# Fitting a minibinder to an IS3 family transposase

The target, a bacterial IS3 family transposase or a domain of one, poses a mixed chemical problem. Its site combines a short strand whose backbone needs hydrogen-bond partners, exposed aromatic rings that need covering, and many positively charged side chains. A binder has to accommodate all three within one fold.

Target sequence: MGVGRFIPWLGVTASKFYDWRQRYGCVNEHNGWVPRDFWLEPWEKEAIIEFHLKNPLEGYRRLTFMMLDADVVAVSPASVWRVLKKAGLLSRWKSKLSRKGTGFEQPLQPHQHWHIDVSYINLCGTFYYLCSVLDGFSRFLVHWDLRESMREADVEVILQRAKEKYPEAKPRIISDNGPQFIARDFKEFIRISGMTHVRTSPYYPQSNGKIERWHKSLKSECIRPGTPLSLEDARRLVEGYVAHYNNVRLNSATGYITPKDVLAGRQQEIHTERDRKLEAARQQRQSRRQQAA

Starting 81-residue minibinder: MELKKAYYVFTFKDKEHNIFDFVLVVEMDVSEDPEDVPEDLLANMVLDLVKEKFGITGLRYIDVLLFTKEEAKEFAPWYNQ

Backbone model:
């Protein structure tokens, strides 16, 4: 159950509720009537609001884990959502339907799959070409270049530079059917380099969706807000964004862990610490409710 | 028996550290205070329903909140109630 999945509401009839209550309800030590807002202290609500104001483009789920990791507050995503809604700070947090990527075996470790794609960037009416190499397991952006033209030979150089960063990697290269990727010289380059190549097919159109999402994030979070005026300006902005994306930005596809931390194998360490913080905070709130009774 | 609905939002985590937010709608007598319903009872109902409907097991309870109907509709609009 990944990010962006539909989860239907669950319903319990009165007869089923009372049947369950008869069997199990007497063992809980839940308090009497307590207003919902009592569960969060005013300072917790203020901290959530303040953090959002400092990070106004971040969605409530990413804010949740950002605050959790920074020891600001330890609350559920739904708690963050409600606090921001009551403060009038939720504007248009869109939930997008995502189609499950099928047709490929998903990678189990870094450098098993590298996604490569060419995207177009319009700078003041002139199109420039971005080529990106993305690790499919960690979502780490391995290498990129932004150029005035992007022929098959240029893509080979970019992929070679990615390979030089990880010389022992023998990834499967995943691409679309763009002219650079169907070229005979590209296929030969892949073969000589000890890699394999898979292109998307009409039967599995979502197989390159990971890098499409990267390009969408780059455009919406970097290019559009930064409004670069030249290729040199755009390169500077992209370089800064790539560093942020790899090292700072919590990625929803990896459970809100940075690509750098996934690449380094720190997932379990980070999740364990988050679980500890959430459980400790839940117990503290439960104690406050019991004392208020 | 005159009935009302209470809307709970549960947060669970699986073994792979995916976060699940479930909306649970419970019919109860109008005299019931939804805030007084034991959390463990509600969590067990969610676990049973999710197993029954989706085959998902091994979820760990994180938190629960009581929402109004309007809050639930806004929070989880992708579900046709």
């Amino acid at each position: 159950m990944g990010v962006g999945r539909f989860i239907p509401w669950l319903g319990v009839t009165a007869s089923k509720f009372y049947d369950w209550r008869q069997r199990y309800g007497c063992v809980n030590e839940h308090n009497g009537w307590v207003p919902r807002d009592f569960w969060l202290e005013p300072w917790e609500k203020e901290a959530i609001i303040e953090f959002h104001l400092k990070n106004p483009l971040e969605g409530y789920r990413r804010l949740t884990f950002m605050m959790l990791d920074a020891d600001v507050v330890a609350v559920s995503p739904a708690s963050v959502w409600r606090v921001l809604k009551k403060a009038g700070l939720l504007s248009r947090w869109k939930s997008k339907l995502s189609r499950k990527g099928t047709g490929f075996e998903q990678p189990l470790q870094p450098h098993q799959h590298w996604h490569i794609d060419v995207s177009y960037i319009n700078l003041c009416g002139t199109f420039y070409y971005l080529c990106s190499v993305l690790d499919g397991f960690s979502r780490f952006l391995v290498h990129w270049d932004l150029r005035e033209s992007m022929r098959e030979a240029d893509v080979e150089v970019i992929l070679q530079r990615a390979k030089e960063k990880y010389p022992e990697a023998k990834p499967r290269i995943i691409s679309d059917n763009g002219p650079q990727f169907i070229a005979r010289d590209f296929k030969e380059f892949i073969r000589i380099s000890g890699m394999t190549h898979v292109r998307t097919s009409p039967y599995y159109p979502q197989s390159n969706g990971k890098i499409e999402r990267w390009h969408k994030s780059l455009k919406s979070e970097c290019i559009r807000p930064g409004t670069p005026l030249s290729l040199e300006d755009a390169r500077r902005l992209v370089e800064g964004y790539v560093a942020h994306y790899n090292n700072v930005r919590l990625n929803s596809a990896t459970g809100y862990i940075t690509p750098k931390d996934v690449l380094a194998g720190r997932q379990q360490e980070i999740h364990t610490e988050r679980d500890r913080k959430l459980e400790a905070a839940r117990q503290q709130r439960q104690s406050r409710r019991q004392q208020a009774a | 028996m005159e009935l009302k609905k209470a809307y709970y939002v549960f947060t669970f985590k699986d073994k792979e550290h995916n976060i699940f937010d479930f909306v649970l709608v419970v019919e109860m007598d109008v005299s019931e205070d939804p805030e007084d319903v034991p959390e463990d009872l509600l969590a067990n109902m969610v676990l049973d329903l999710v197993k029954e409907k989706f085959g998902i097991t091994g979820l760990r309870y994180i938190d629960v909140l009581l929402f109004t109907k309007e809050e639930a509709k806004e929070f989880a609009p992708w579900y046709n109630q």

All structures and binding changes described here were predicted computationally, and none was measured. Each mutant was built from, and compared with, the current lead, meaning the best design up to that point.

## Asp33 to Glu and Phe54 to Ile

Binder Asp33, in a loop, had no steady target contact, while Phe54, in the first helix, rested on target Pro8. Together the substitutions were computed to be neutral, and the starting design remained the lead. Neither new residue made a steady contact, suggesting that the Pro8 contact was dispensable in this setting.

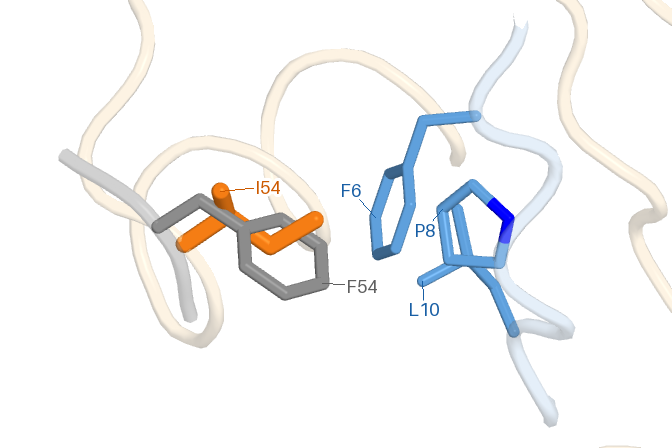
Phe54 to Ile near target Phe6, Pro8 and Leu10, with the old side chain gray, the new one orange and target residues blue. Only one of the repeated predictions is pictured each time, with dashes for its possible hydrogen bonds; only those that persist from model to model count as bonds in the text.

## Val9 to Ala, Met28 to Leu and Glu71 to Asn

Binder Val9 grazed target Ala78, Met28 lay against Phe17, and Glu71 against Trp81. This mutant was computed to be strongly unfavorable and was dropped. Leu28 and Asn71 kept those partners, while Ala9 had none. Removing a negative charge near target Arg82, Lys85 and Lys86 may have hurt, as may shrinking a strand residue, but the effects could not be separated.

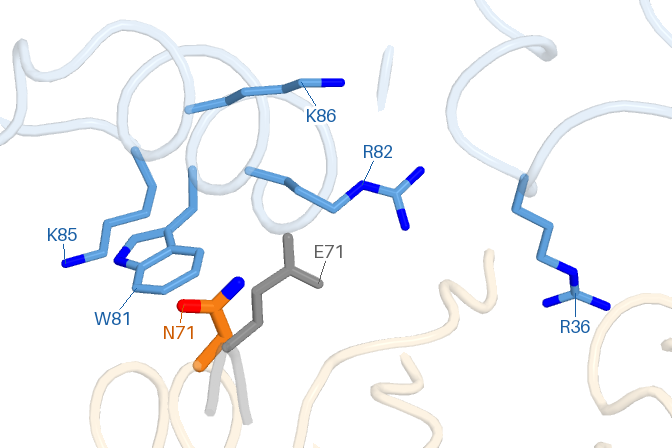
Glu71 to Asn with target Arg36, Trp81, Arg82, Lys85 and Lys86.

## Val23 to Met and Glu27 to Tyr

Both positions lay in the binder's second strand, which paired with the target's strand. Val23 touched target Trp9 and bonded to Leu10, backbone to backbone; Glu27 paired likewise with Val12 and contacted Thr13 and Ala14. The change was computed to be unfavorable and was not kept. Pairing survived, even extending to target Pro8, but Tyr27 lacked glutamate's hydrogen bond to the Ala14 backbone. Either new side chain may have fitted less well.

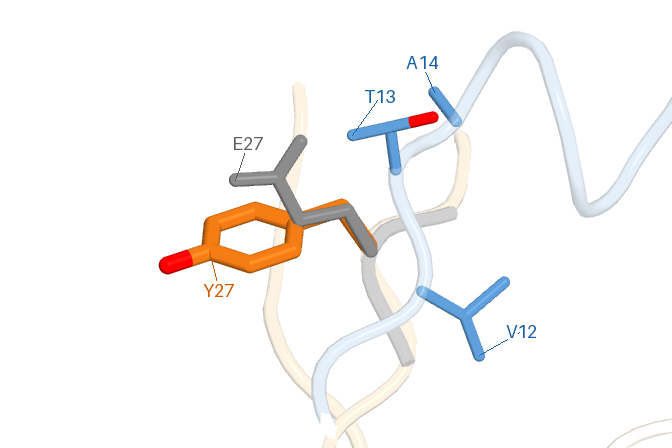
Glu27 to Tyr beside target Val12, Thr13 and Ala14.

## Asp48 to Glu and Pro77 to Asp

In the binder's first helix, Asp48 leaned on target Trp20; in the second, Pro77 had no steady partner. The pair was computed to be favorable, and this mutant became the current lead. Glu48 still touched Trp20, and Asp77 made no steady contact, although binder Val23 gained a backbone bond to target Pro8. Extra negative charge might suit this basic target, but the direct contacts did not explain the gain.

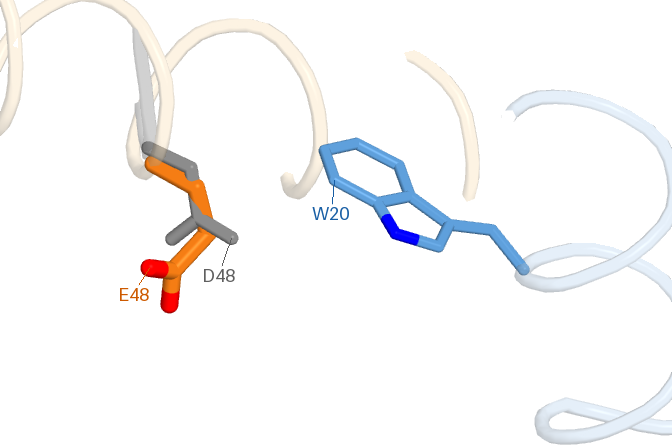
Asp48 to Glu against target Trp20.

## Val23 to Phe, Val64 to Ile and Phe67 to Arg

Binder Val23 now sat against target Ile7 and Trp9. In the third strand, Val64 brushed target Phe38, and Phe67 covered Trp81 and Arg82. The combination was computed to be strongly unfavorable and was discarded. No reliable bound arrangement emerged, so new contacts could not be read. A ring at 23 might crowd the paired strands, and Arg67 might repel target Arg82.

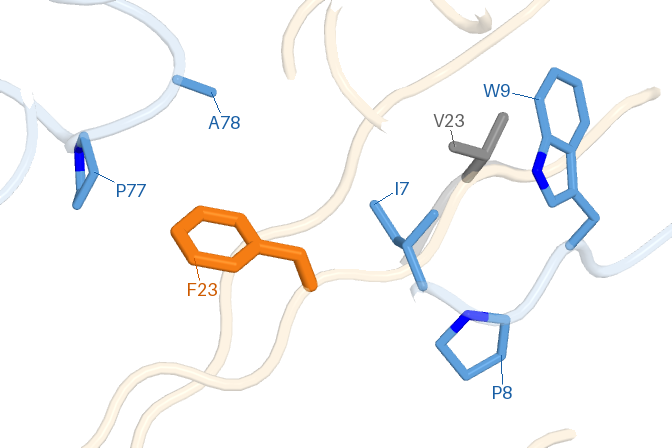
Val23 to Phe, laid onto the earlier design's pose, with target Ile7, Pro8, Trp9, Pro77 and Ala78.

## Glu35 to Ile, Glu39 to Ala and Trp78 to Tyr

In the current lead, binder Glu35 formed a salt bridge with target Arg36 and touched Phe38, while Glu39 bridged to Arg282 and hydrogen-bonded to Gln286. Binder Trp78 lay against target Tyr60, Trp81, Leu90 and Ser91. Computed to be favorable, all three substitutions were carried forward.

Ile35 kept the Phe38 contact and bonded through its backbone to Arg36, which Ala39 also touched. Tyr78 preserved most of the ring packing and hydrogen-bonded to the Ser91 backbone. A smaller ring with a hydroxyl plausibly suited this partly polar spot, though its share of the gain was unknown. The lost salt bridges were apparently expendable.

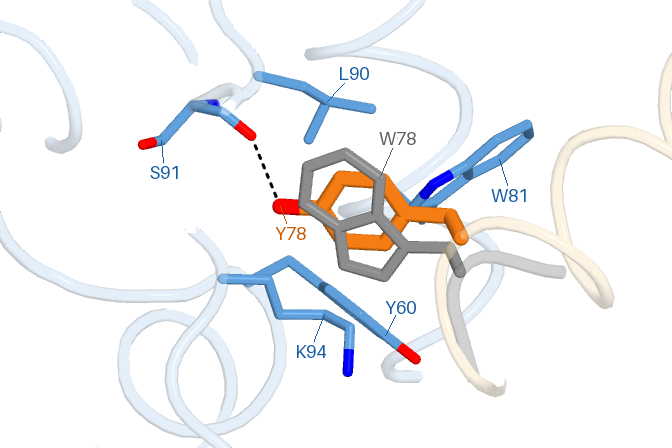
Trp78 to Tyr among target Tyr60, Trp81, Leu90, Ser91 and Lys94.

## Leu66 to Glu

Binder Leu66 touched target Phe38 and used its backbone to bond to Arg82. This substitution was computed to make little difference, so the lead stood. Glu66 gave up Phe38 but retained the bond, which suggested that the side chain here mattered little.

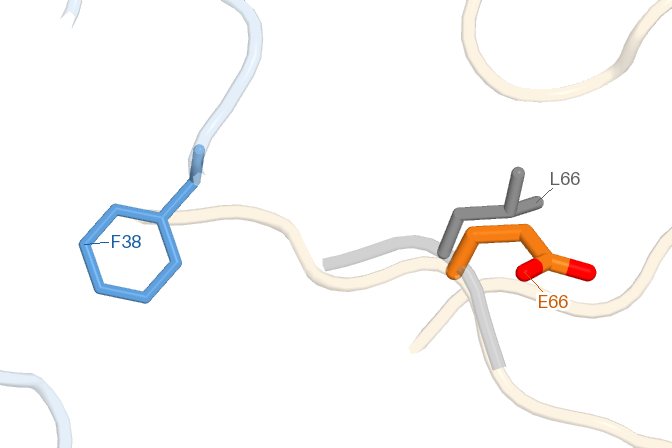
Leu66 to Glu near target Phe38.

## Leu42 to Ile, Glu74 to Lys and Ala76 to Leu

Binder Leu42 had only glancing contact with target Phe17 and Arg36. In the second helix, Glu74 lay on target Trp81 and Ala76 on Trp9. The set was computed to be strongly unfavorable and was abandoned. Ile42 had no steady partner, Lys74 stayed on Trp81, and Leu76 additionally reached Phe6 and Pro8. Added contact thus guaranteed nothing: leucine may have crowded the site, or lysine may have repelled nearby target Lys85.

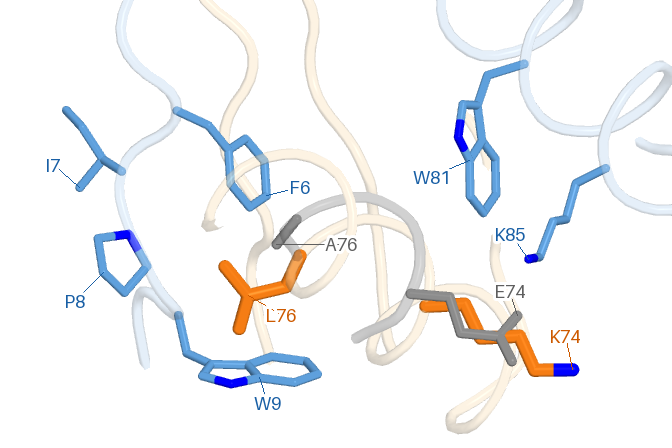
Ala76 to Leu and Glu74 to Lys with target Phe6, Ile7, Pro8, Trp9, Trp81 and Lys85.

## Glu27 to Met, Pro38 to His and Tyr79 to Val

Binder Glu27 held target Val12 through Ala14, and Pro38 skimmed Arg21 and Arg36. Binder Tyr79 touched target Phe6, Ile7 and Arg61 and bonded to the Gly4 backbone. The net effect was computed to be negligible, leaving the lead unchanged.

Met27 kept the strand pairing, His38 reached target Trp33, and Val79 retained Ile7 while bonding through its backbone to Lys94. Gains may have offset losses. Met27, like Tyr27 earlier, lacked the Ala14 hydrogen bond, so that loss alone probably did not explain the earlier penalty.

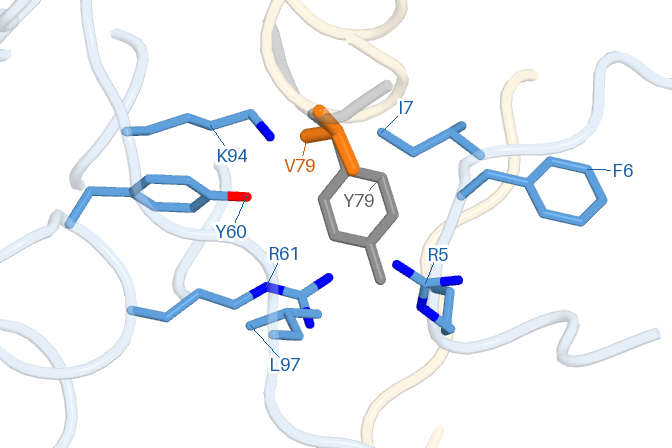
Tyr79 to Val among target Arg5, Phe6, Ile7, Tyr60, Arg61, Lys94 and Leu97.

## Ile62 to Val

Ile62, in the binder's third strand, lightly touched target Leu278 and Arg282. Trimming it was computed to be neutral and was not adopted. Valine made the same faint contacts, so the missing methyl group had probably contributed little.

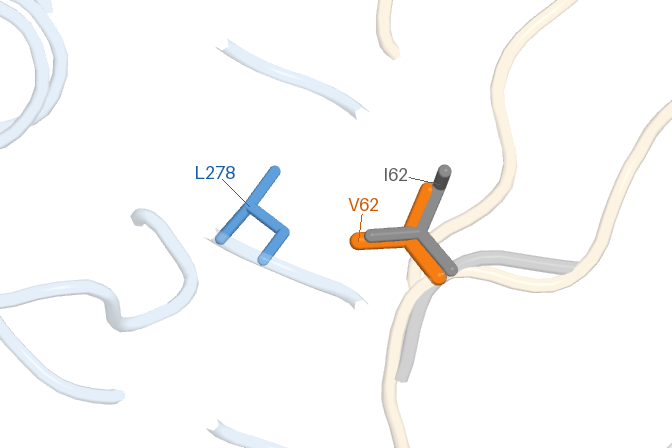
Ile62 to Val near target Leu278.

## Ile19 to Gln and Glu74 to Tyr

Binder Ile19 packed against target Phe65, and Glu74 against Trp81. These substitutions were computed to be unfavorable, and the lead was retained. Gln19 only grazed Phe65 and Pro77. Tyr74 touched Trp81 and Lys85, while binder Glu71 lost its salt bridge to target Lys86. Weaker hydrophobic packing at 19 could account for the result, as could losing the negative charge at 74, a feature shared with the Lys74 mutant.

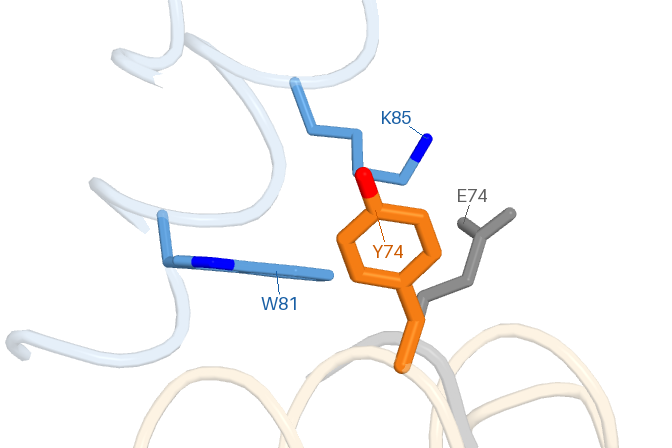
Glu74 to Tyr beside target Trp81 and Lys85.

## His17 to Tyr

At the start of the binder's second strand, His17 hydrogen-bonded to target Gln268 and rested on His271. The substitution was computed to be favorable and gave a new lead.

Tyr17 contacted target Phe65, Gly255, His271 and Arg274 and hydrogen-bonded to Asp275. Binder Ile19 also reached target Tyr256, although binder Arg60 lost its salt bridge to Asp275. Because it was made alone, this substitution could be credited with the gain. The longer aromatic side chain probably filled the recess better while offering its hydroxyl to a charged partner.

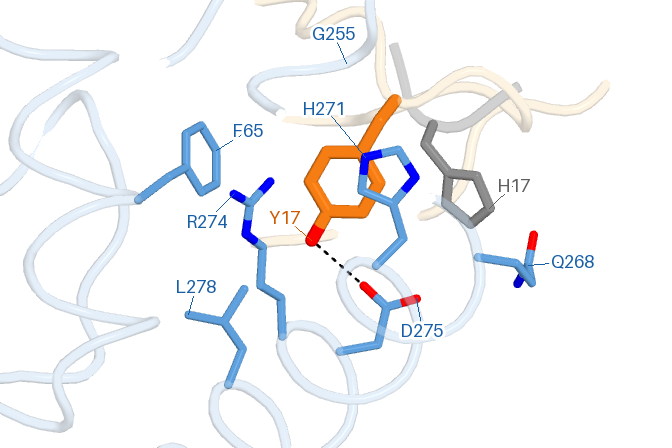
His17 to Tyr among target Phe65, Gly255, Gln268, His271, Arg274, Asp275 and Leu278.

## Asp63 to Gln and Phe75 to Gly

Binder Asp63 hydrogen-bonded to target Ser76, and Phe75 nestled among Ile7, Tyr60, Ala78 and Trp81. The mutant was computed to be strongly unfavorable and went no further. Gln63 still bonded to Ser76, but Gly75 scarcely reached Ile7 and Trp81. Losing the ring was the likelier cause, since glycine leaves hydrophobic surface uncovered and tends to weaken helices, though neither substitution was tested alone.

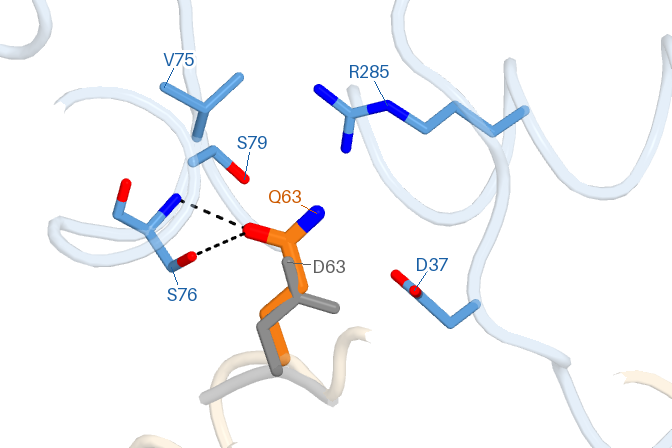
Asp63 to Gln with target Asp37, Val75, Ser76, Ser79 and Arg285.

## Val23 to Leu and Leu66 to Pro

Binder Val23 paired with target Pro8 and Leu10 and touched Trp9, while Leu66 made its backbone bond to Arg82. No appreciable change was computed, and neither substitution was kept. Leu23 preserved the pairing and added target Ile7; Pro66 kept the Arg82 bond and touched Pro35. Position 23 therefore seemed able to accept a somewhat larger, branched side chain.

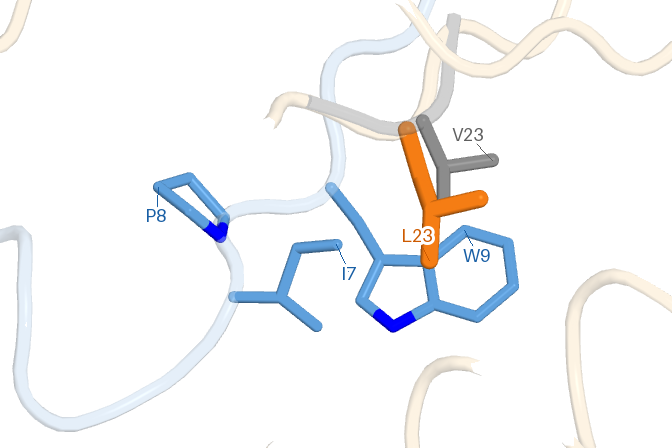
Val23 to Leu beside target Ile7, Pro8 and Trp9.

## Asp40 to Glu and Glu48 to Asp

Binder Asp40 touched and hydrogen-bonded to target Tyr24, and Glu48 lay on Trp20. Exchanging the acids was computed to be neutral, so the lead held. Glu40 left Tyr24 and just reached Asn28, while Asp48 remained on Trp20. This reversal at 48 hinted, without proving it, that Asp77 had supplied the earlier gain.

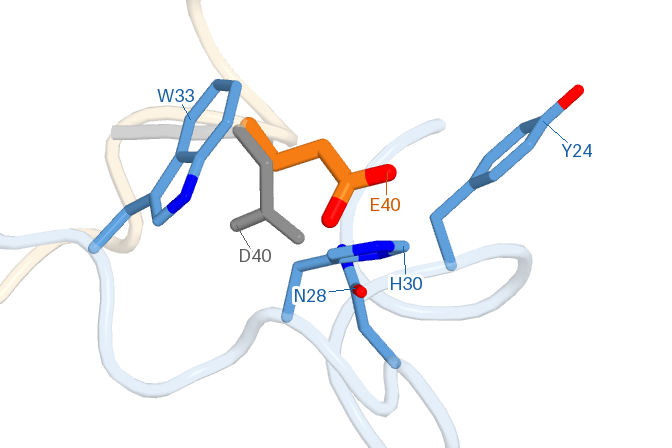
Asp40 to Glu near target Tyr24, Asn28, His30 and Trp33.

## Asp21 to Glu and Leu24 to Ala

Binder Asp21 touched target Ile7 and formed a salt bridge with Arg61, and Leu24 covered Leu10. This pair was computed to be about even with the lead and was set aside. Glu21 kept its partners and added a hydrogen bond to target Tyr60, whereas Ala24 nearly lost Leu10. A polar gain may have balanced a hydrophobic loss.

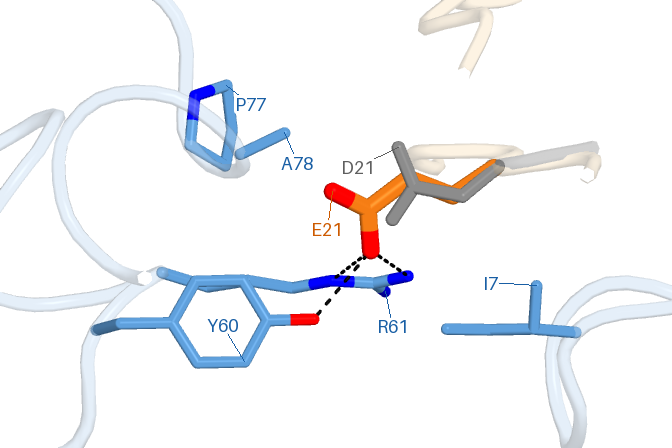
Asp21 to Glu among target Ile7, Tyr60, Arg61, Pro77 and Ala78.

## Leu3 to Met, Lys13 to Arg and Leu65 to Gln

Binder Leu3 touched target Ala14, Lys13 bridged to Asp275, and Leu65 lay on Ala78 and Ser79. The computed effect was again neutral, and the lead stayed. Met3 and Arg13 reproduced the old contacts. Gln65 traded packing for hydrogen bonds to target Ser79 and Arg82, apparently a fair exchange.

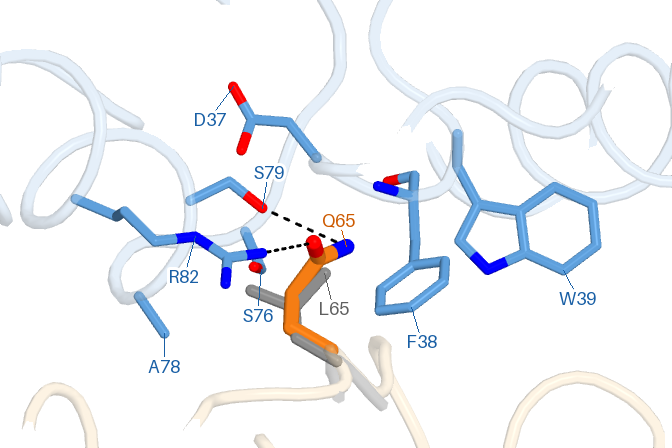
Leu65 to Gln with target Asp37, Phe38, Trp39, Ser76, Ala78, Ser79 and Arg82.

## The resulting design

The best design overall was the His17 to Tyr mutant, which also carried Glu35 to Ile, Glu39 to Ala, Asp48 to Glu, Pro77 to Asp and Trp78 to Tyr. It was computed to be far more favorable than the start, with a confidently predicted interface.

Final sequence: MELKKAYYVFTFKDKEYNIFDFVLVVEMDVSEDPIDVPADLLANMVLELVKEKFGITGLRYIDVLLFTKEEAKEFADYYNQ

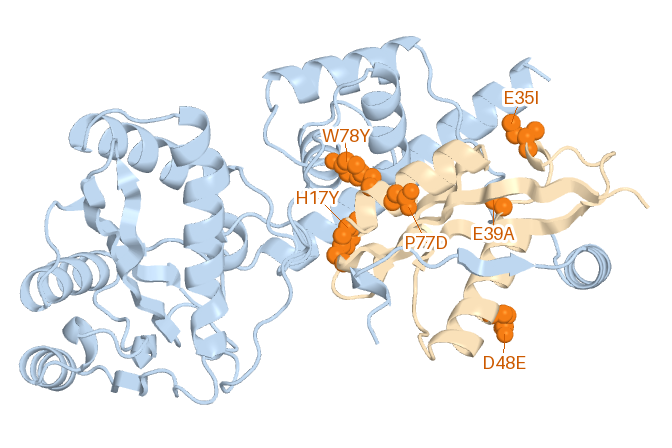
The final complex, with the target pale blue, the binder pale orange and side chains that differ from the start as orange spheres.

## What this target wants from a binder

The predictions favored a binder strand, residues 23 to 27, paired with the backbone of target Pro8, Leu10 and Val12, with valine or leucine at 23. Beside it, binder Leu41 and Met45 covered target Trp20, though neither was varied. The clearest preference was for tyrosine at binder 17, between target Phe65, His271 and Asp275. Near target Tyr60 and Trp81, the favored designs had phenylalanine at binder 75 and tyrosine at 78. They also kept hydrophobic Ile19 on target Phe65, an acid at binder 21 facing target Arg61, and glutamates at binder 71 and 74 facing target Arg82, Lys85 and Lys86. Binder positions 62 and 66 were tolerant.

On the evidence of combined substitutions, the predictions argued against stripping the ring from binder 75, removing negative charge at 71 or 74, making 19 polar, placing arginine at 67, or adding much bulk at 23 or 76.